Researcher: A binder has to pay for displacing water from a surface that mixes greasy side chains, charges and exposed backbone. Here that surface belongs to the S23 ribosomal protein from Cytophagales, and the binder is a 72-residue helical minibinder.

Target sequence: MGLALAIDVYNTLADCKDYGLCDQMQRSSVSIPSNIAEGFEREYNKEFIRFLKVSKGSAGELRTQIYIAIGIGIIDNETGEILLDKSRHISSMLRNLIKVRETKFS

Starting binder: SFRRTLRRMERDYRRAARRVRRARAEGDREALREATEELVDVISEALGIIVRAKTEEQREEARDRLLEILAE

In silico complex, binder last:
Amino acid sequence: MGLALAIDVYNTLADCKDYGLCDQMQRSSVSIPSNIAEGFEREYNKEFIRFLKVSKGSAGELRTQIYIAIGIGIIDNETGEILLDKSRHISSMLRNLIKVRETKFS
Amino acid sequence: SFRRTLRRMERDYRRAARRVRRARAEGDREALREATEELVDVISEALGIIVRAKTEEQREEARDRLLEILAE
């Protein structure tokens, strides 16, 4: 069972020869869903919020890595902008989820 | 269709979430590990729907749906 987000990143980086950066991008993409699930596994809302913040950090890290990949020529500008836009939507969802969880007191 | 894809995602998430809650309540460490792995897969698929959405409207809908179920 593959991870759909990680598969999308892997497909974009299929011909990547910069193993260091591409490995980091793949790790960041997997960390996003992993930290959400780990937070849900925890019983307390404060722990869920903590893991959601880590997940959001991974999404930001992935964006930084995309900018670097564009700058060194691994990804062209058009492909990079598509990935950045998709990553911003994930970050927006995480930001809103953190706000929702922070305002609940149950 | 896109709507059917979202309904399938929501069903799969709720199933995985129930497995996690049940395994935790029962103290079954093996079942908890397996259910958590399934939950990672489902969340990854849901994020993939956002990433691969064909239109901005579909992407926003997928994002909002995932927000709703994770906020439950």

How is each mutation judged?

Modeller: Each step is compared with the template, the best design so far. None of these binders has been made or assayed, so structures and outcomes alike are computed.

Researcher: What does G48Y+L67F do?

Modeller: Predicted affinity is lower. Binder helices 2 and 3 each gain an aromatic ring, but neither this variant nor the start has a reliable placement on the target, so contacts cannot explain the difference. The start remains the template.

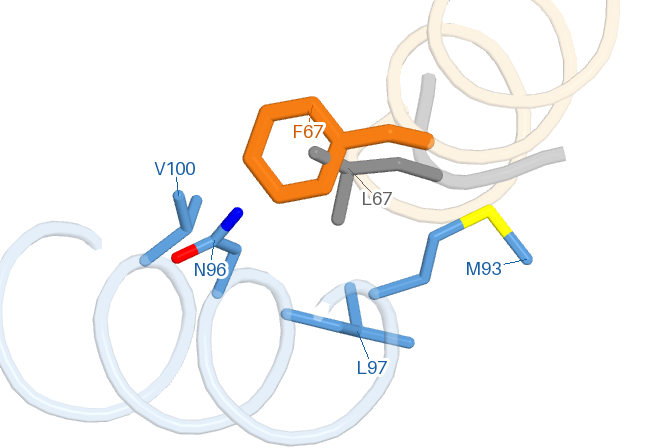
L67F near target M93, N96, L97 and V100, with the old side chain gray, the new one orange and target residues blue. Here and below, any dashes link polar atoms that lie close in one sampled model; only those that persist from model to model count as bonds in the text.

Researcher: And L39F+V51M, both in helix 2?

Modeller: Predicted affinity is much higher, and this becomes the template. The binder now has a defined placement: its F39 rests on target A37 and F40, while its M51 lies against target K86 and I90 and hydrogen-bonds to K86 through its backbone. The larger side chains plausibly reach nonpolar surface better, though neither can be credited alone.

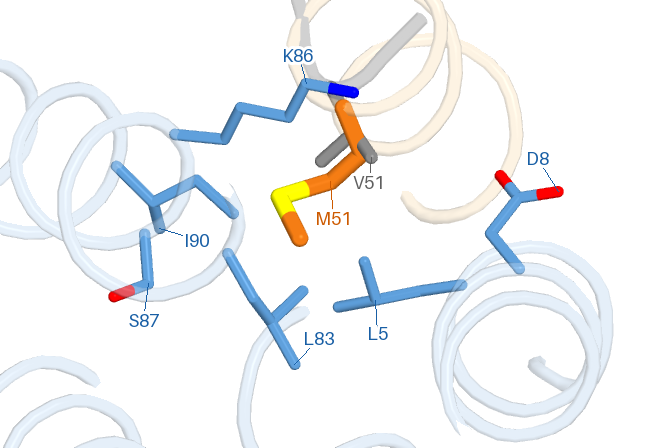
V51M among target L5, D8, K86 and I90.

Researcher: What about L47K+L67F?

Modeller: Modelled affinity is far lower. Binder L47, in helix 2, nestles against target L5, P33 and I90, and binder L67 meets target N96 and L97. The variant has no dependable placement. Burying lysine's charge in a greasy patch is a likely cost, although the phenylalanine may contribute.

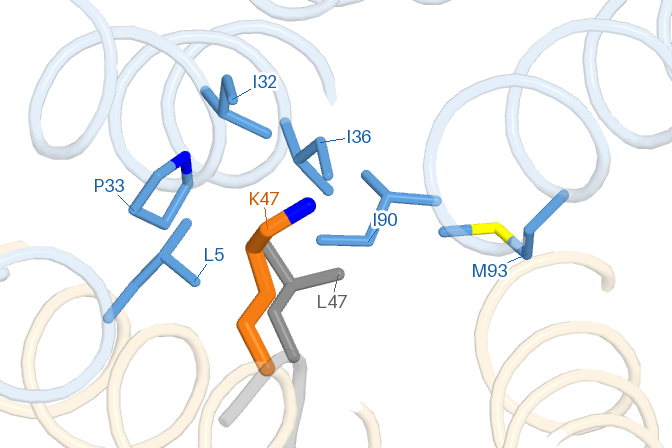
L47K overlaid on the template's pose, near target L5, P33 and I90.

Researcher: How does I50F+R59D fare?

Modeller: It gives much lower predicted affinity. Binder I50 leans on target H89, while binder R59, in helix 3, forms a salt bridge with target D85 and touches K86 and H89. The variant's position is uncertain, but aspartate might repel target D85, and the ring might crowd H89.

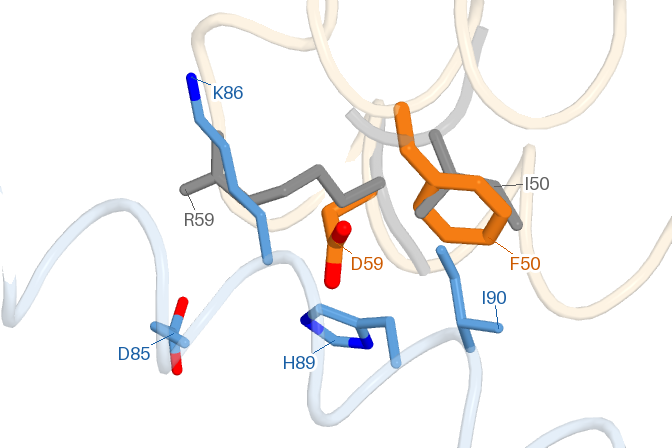
R59D and I50F overlaid on the template's pose, beside target D85, K86 and H89.

Researcher: What happens with E45D?

Modeller: Predicted affinity is much lower. Either acid in helix 2 only grazes target A4, yet hydrogen bonds disappear elsewhere, between binder S44 and the backbone of target G2, and between the backbone of binder A71 and target R101. The local contact does not explain so large an effect.

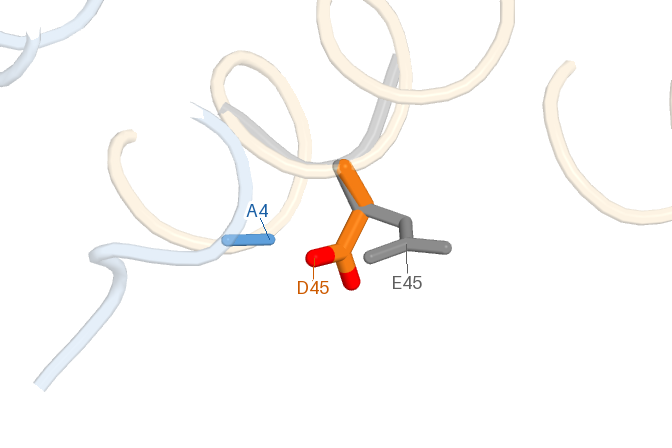
E45D beside target A4.

Researcher: And D41S?

Modeller: Expected affinity is about the same, and the template stays. Binder D41, in helix 2, hydrogen-bonds to the backbone of target M1 and G2, which serine merely brushes. Those bonds at the target's chain end may be worth little more than bonds to water.

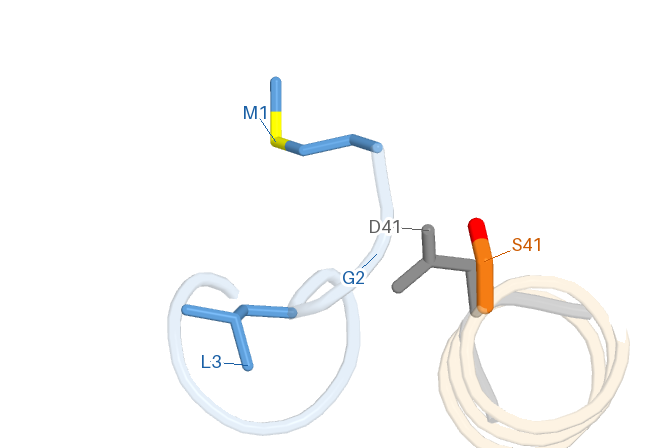
D41S beside target M1, G2 and L3.

Researcher: What comes of R21V+V40Y?

Modeller: Computed affinity is far lower. Binder R21, in helix 1, hardly reaches target F40, whereas binder V40, in helix 2, sits against target P33, S34 and A37. No clear binding arrangement emerges. Tyrosine may be too bulky for that space, though its effect is not isolated.

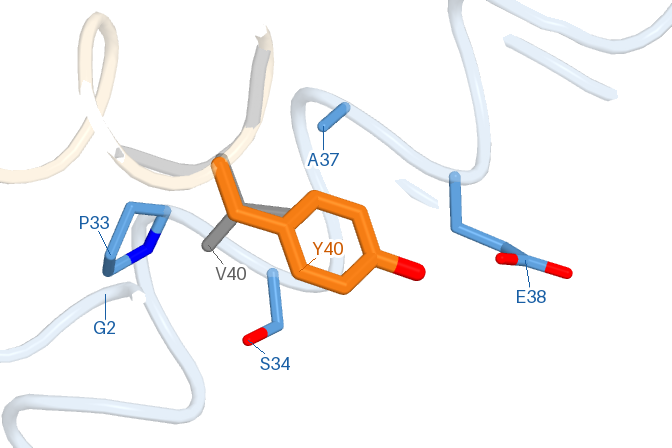
V40Y overlaid on the template's pose, near target P33, S34 and A37.

Researcher: What does I43K+E60K give?

Modeller: Far lower predicted affinity. Binder I43, in helix 2, covers target P33 and I36, while binder E60, in helix 3, scarcely meets target H89. The variant finds no convincing position. Putting a charge against the nonpolar P33 and I36 seems the likelier problem, but the two lysines arrive together.

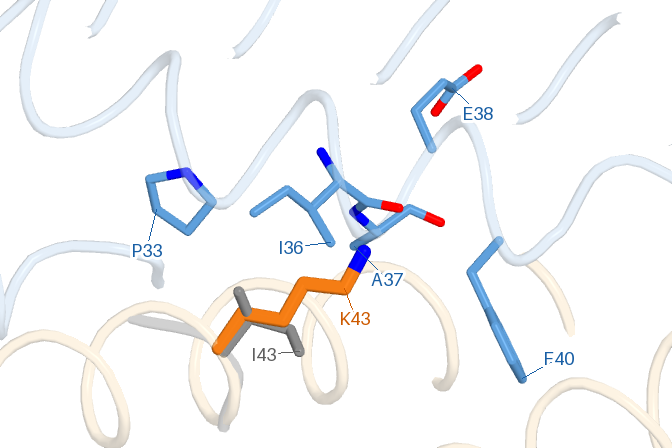
I43K overlaid on the template's pose, near target P33, I36 and A37.

Researcher: What about Y13F+S44L?

Modeller: The pair has much lower predicted affinity. Binder Y13, in helix 1, only skims target F40, but binder S44 tucks against target G2 and P33 and hydrogen-bonds to the backbone of G2, A4 and L5. Leucine needs more room and has no hydroxyl, which may be why the variant cannot be placed reliably.

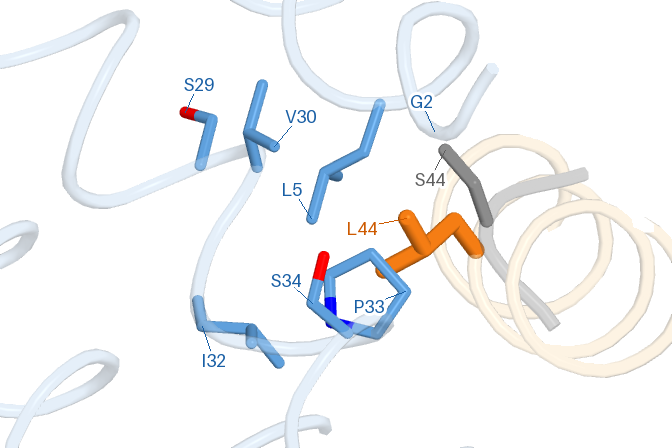
S44L overlaid on the template's pose, near target G2, L5 and P33.

Researcher: How about V40I+R52Y?

Modeller: Affinity is predicted to be much lower. Isoleucine keeps valine's contacts with target S34 and A37 but loses P33. Binder R52's salt bridge with target D8 gives way to a tyrosine hydrogen bond to that residue's backbone. Binder L32 also leaves target E41, and binder D41 and S44 lose bonds to target G2 and L5, respectively. Both the missing charge pair and a shifted helix 2 could matter.

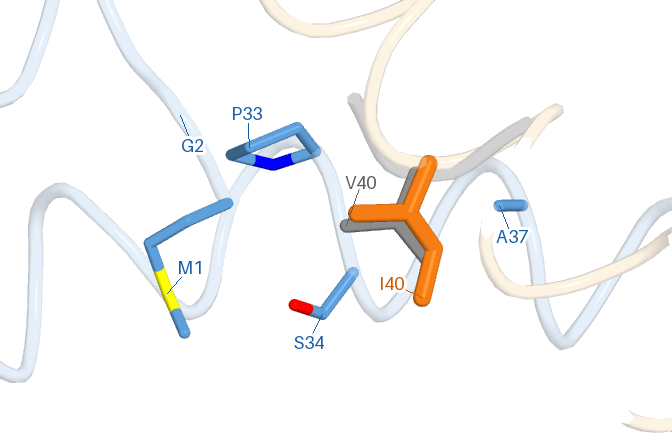
V40I beside target P33, S34 and A37.

Researcher: And L47V on its own?

Modeller: Modelled affinity is far lower. Leucine at this binder position spans target L5, P33 and I90, and with valine the binder's placement becomes uncertain. Valine is still nonpolar, but it is shorter and branches next to the backbone, which suits a helix less well. Together with the lysine variant, this suggests that the patch needs leucine's reach and shape as well as its greasiness.

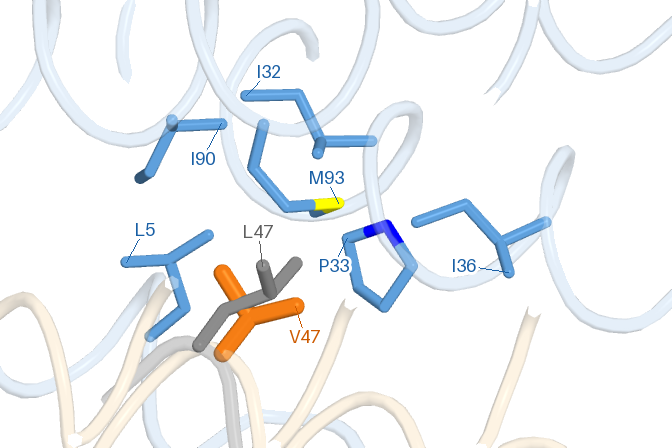
L47V among target L5, P33, I36 and I90.

Researcher: How does E56K+R59W turn out?

Modeller: Predicted affinity is much lower. In helix 3, binder E56 hydrogen-bonds to target H89, though it lies near the like charge of target D85, and binder R59 pairs with D85. Lysine could in principle relieve that repulsion, but the variant has no trustworthy arrangement. Losing the H89 bond or accommodating a bulky tryptophan could be responsible.

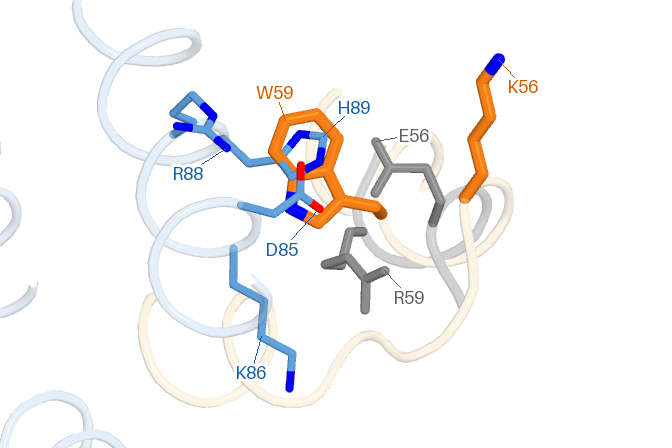
R59W and E56K overlaid on the template's pose, near target D85, K86 and H89.

Researcher: What does F39L+R59P do?

Modeller: Expected affinity is far lower, and the binder no longer settles in a defined place. Returning to leucine removes the binder ring that rests on target A37 and F40. Proline removes arginine's contacts with target D85, K86 and H89, and it lacks the backbone hydrogen that a helix normally uses for bonding. Either mutation could account for the drop.

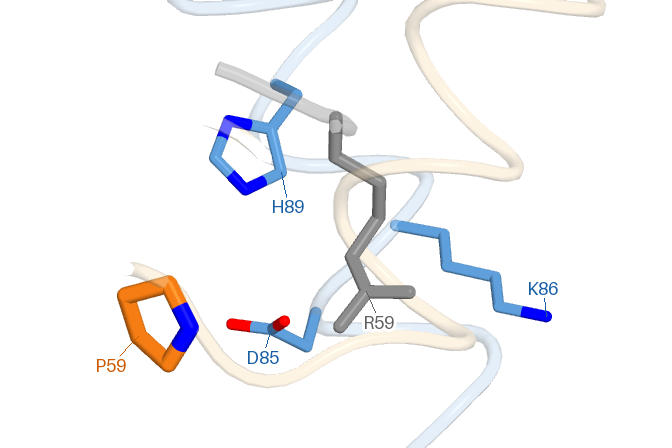
R59P overlaid on the template's pose, beside target D85, K86 and H89.

Researcher: What about V40A?

Modeller: Predicted affinity is higher, and V40A joins the template. Where valine presses on target P33, S34 and A37, alanine makes only light contact with them and with M1 and G2. Elsewhere, binder T36 gains contact with target E41, while binder R59 loses its salt bridge to target D85. A smaller side chain that favors helices may let helix 2 seat more comfortably, which also fits the results of the steps containing tyrosine and isoleucine here.

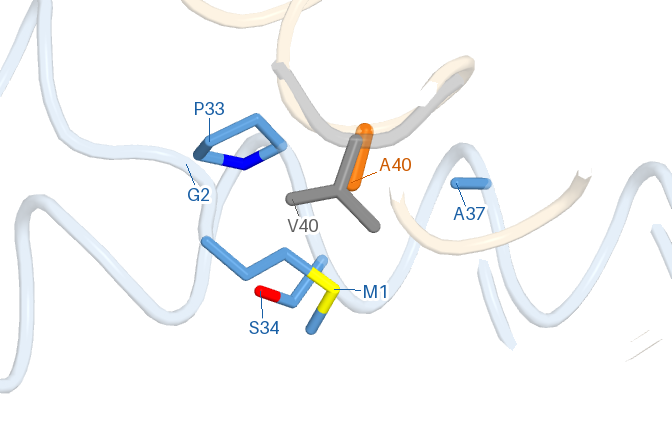
V40A beside target M1, G2, P33, S34 and A37.

Researcher: And E37A+E45D?

Modeller: Computed affinity is essentially unchanged, so neither mutation is kept. Binder E37, in helix 2, lies against target M1, whereas alanine has no consistent partner. Position 45 still just brushes target A4. E45D alone is very costly in the earlier template, so its effect apparently depends on context. The contacts do not reveal whether V40A or E37A makes the difference.

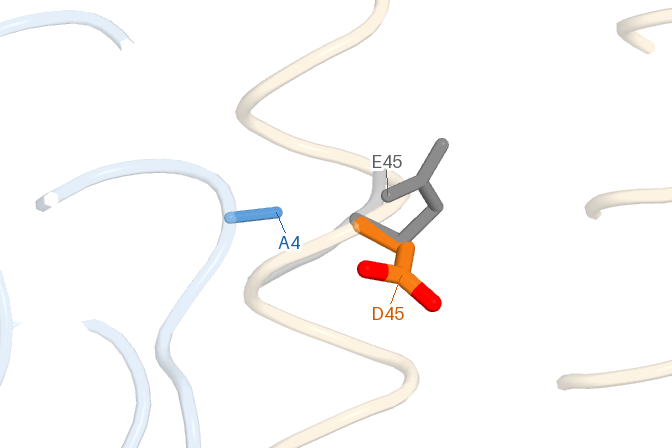
E45D next to target A4.

Researcher: How does R59T+I69L fare?

Modeller: Affinity is predicted to be higher, and both helix 3 mutations enter the template. Binder R59, now without its salt bridge, touches target H89 but holds a positive charge near target K86. Threonine keeps the H89 contact and hydrogen-bonds to K86. The backbones of binder I50 and A53 also gain bonds to K86, while that of M51 loses its bond, and binder L70 leaves target M93. Position 69 has no lasting target contact before or after. Replacing repulsion with a hydrogen bond is therefore the more plausible cause, although I69L could help the binder's own fold.

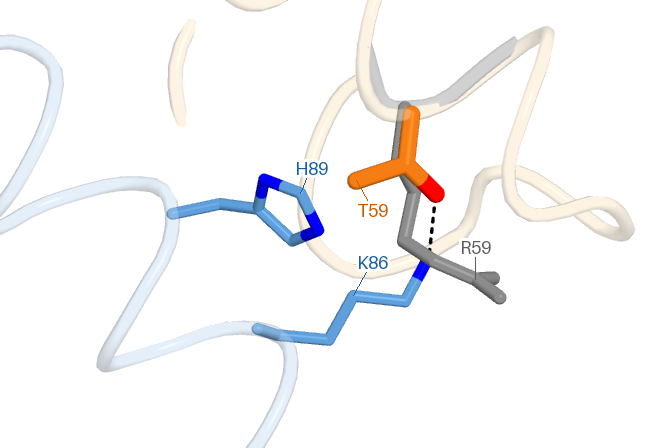
R59T beside target K86 and H89.

Researcher: What comes of E56D+E72V?

Modeller: Predicted affinity stays about level, and the template is retained. The shorter acid at binder position 56 loses the hydrogen bond to target H89 and remains near the negative D85. At the binder's tail, the backbone of E72 bonds to target R101, whereas valine only grazes R101 and F105. Neither bond appears essential, so the H89 bond alone is an unlikely explanation for the earlier E56K+R59W result.

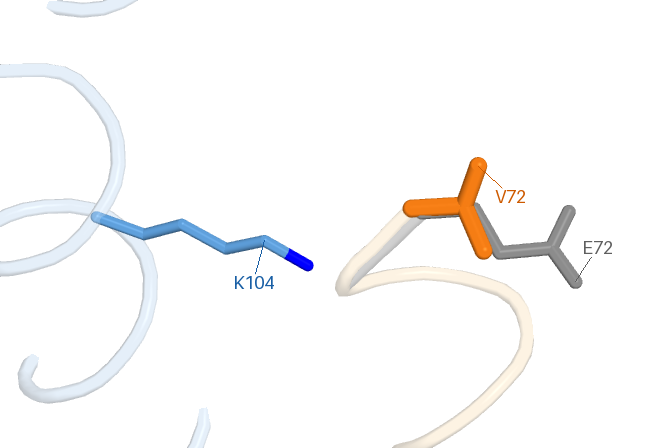
E72V near target K104.

Researcher: What happens with I43L+M51D?

Modeller: Modelled affinity is much lower. Binder I43 sits on target P33 and I36, and binder M51 stretches across target L5, K86 and I90. The variant cannot be positioned with confidence. Aspartate might pair with K86, but it puts a short, charged side chain where methionine covers nonpolar surface. That seems the larger disturbance, though leucine's different branching at position 43 may also count.

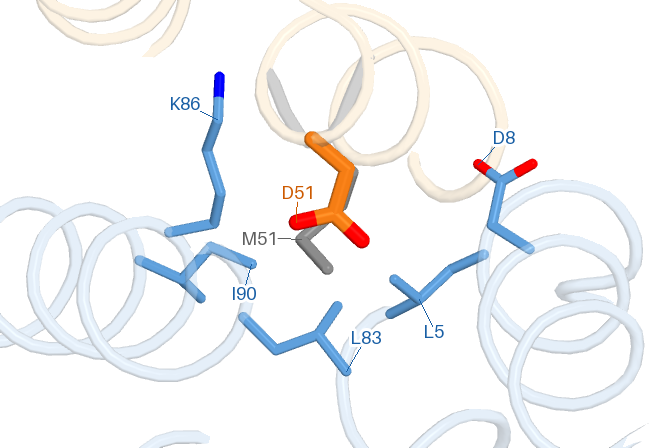
M51D overlaid on the template's pose, among target L5, D8, K86 and I90.

Researcher: And A40V+I50E?

Modeller: This step gives far lower predicted affinity. Binder A40 lightly touches target G2, P33, S34 and A37, and binder I50 bonds to target K86 through its backbone. The variant's binding arrangement is unresolved. Valine reverses a favorable mutation, but earlier templates hold a defined position with it, so glutamate probably adds a cost. It has the same backbone as isoleucine, so that bond alone does not explain the result.

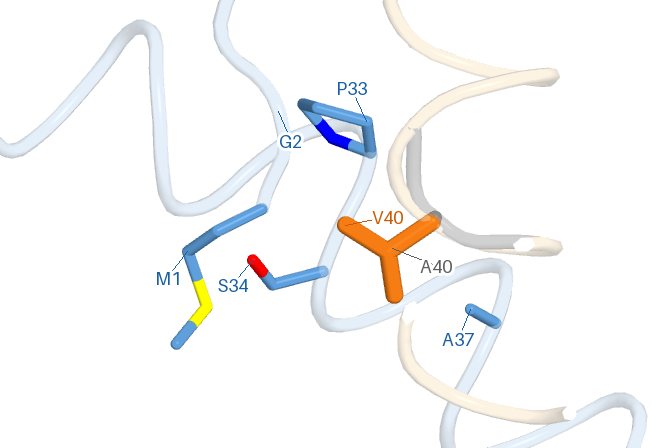
A40V overlaid on the template's pose, near target G2, P33, S34 and A37.

Researcher: Which design is best overall?

Modeller: The template carrying L39F+V40A+V51M+R59T+I69L. Its predicted affinity is far higher than that of the start, and its interface is modelled with confidence.

Final binder: SFRRTLRRMERDYRRAARRVRRARAEGDREALREATEEFADVISEALGIIMRAKTEEQTEEARDRLLELLAE

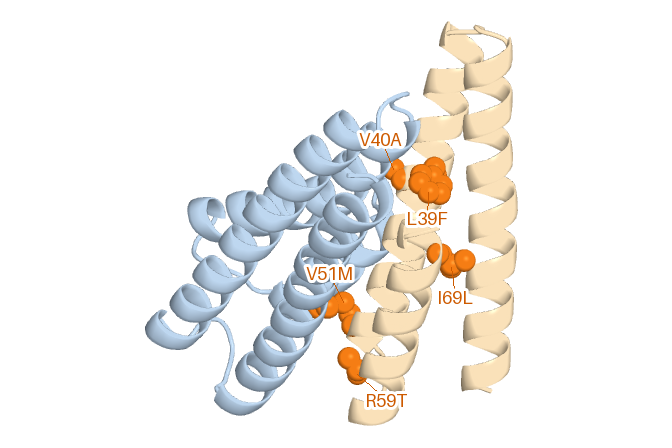
The whole final complex, with the target pale blue, the binder pale orange and the side chains that differ from the start as orange spheres.

Researcher: What does this target want from a binder?

Modeller: The predictions favor a helix 2 with well-fitted nonpolar side chains: binder F39 on target A37 and F40, I43 on target P33 and I36, L47 on target L5, P33 and I90, and M51 on target L5, K86 and I90. Between them they favor small residues, with alanine at 40 and a serine at 44 that bonds to the target's backbone. The evidence is most direct at positions 40 and 47, where single mutations isolate the effect.

Around that core, the favored design pairs binder R52 with target D8 and offers target K86 neutral hydrogen-bond partners, from T59 and nearby backbone. Binder A17, V20 and R24 meet the target around F40, while binder R63, L66, L67 and L70 cover the stretch from target H89 to L97, though their individual contributions are not isolated.

The predictions argue against charges in the greasy core, a shorter side chain at 47, bulk at 40 or 44, and aspartate, tryptophan or proline at 59, mostly on the evidence of paired mutations. They tolerate the substitutions D41S and E56D+E72V, while E45D shows that even a conservative mutation needs judging in its own template.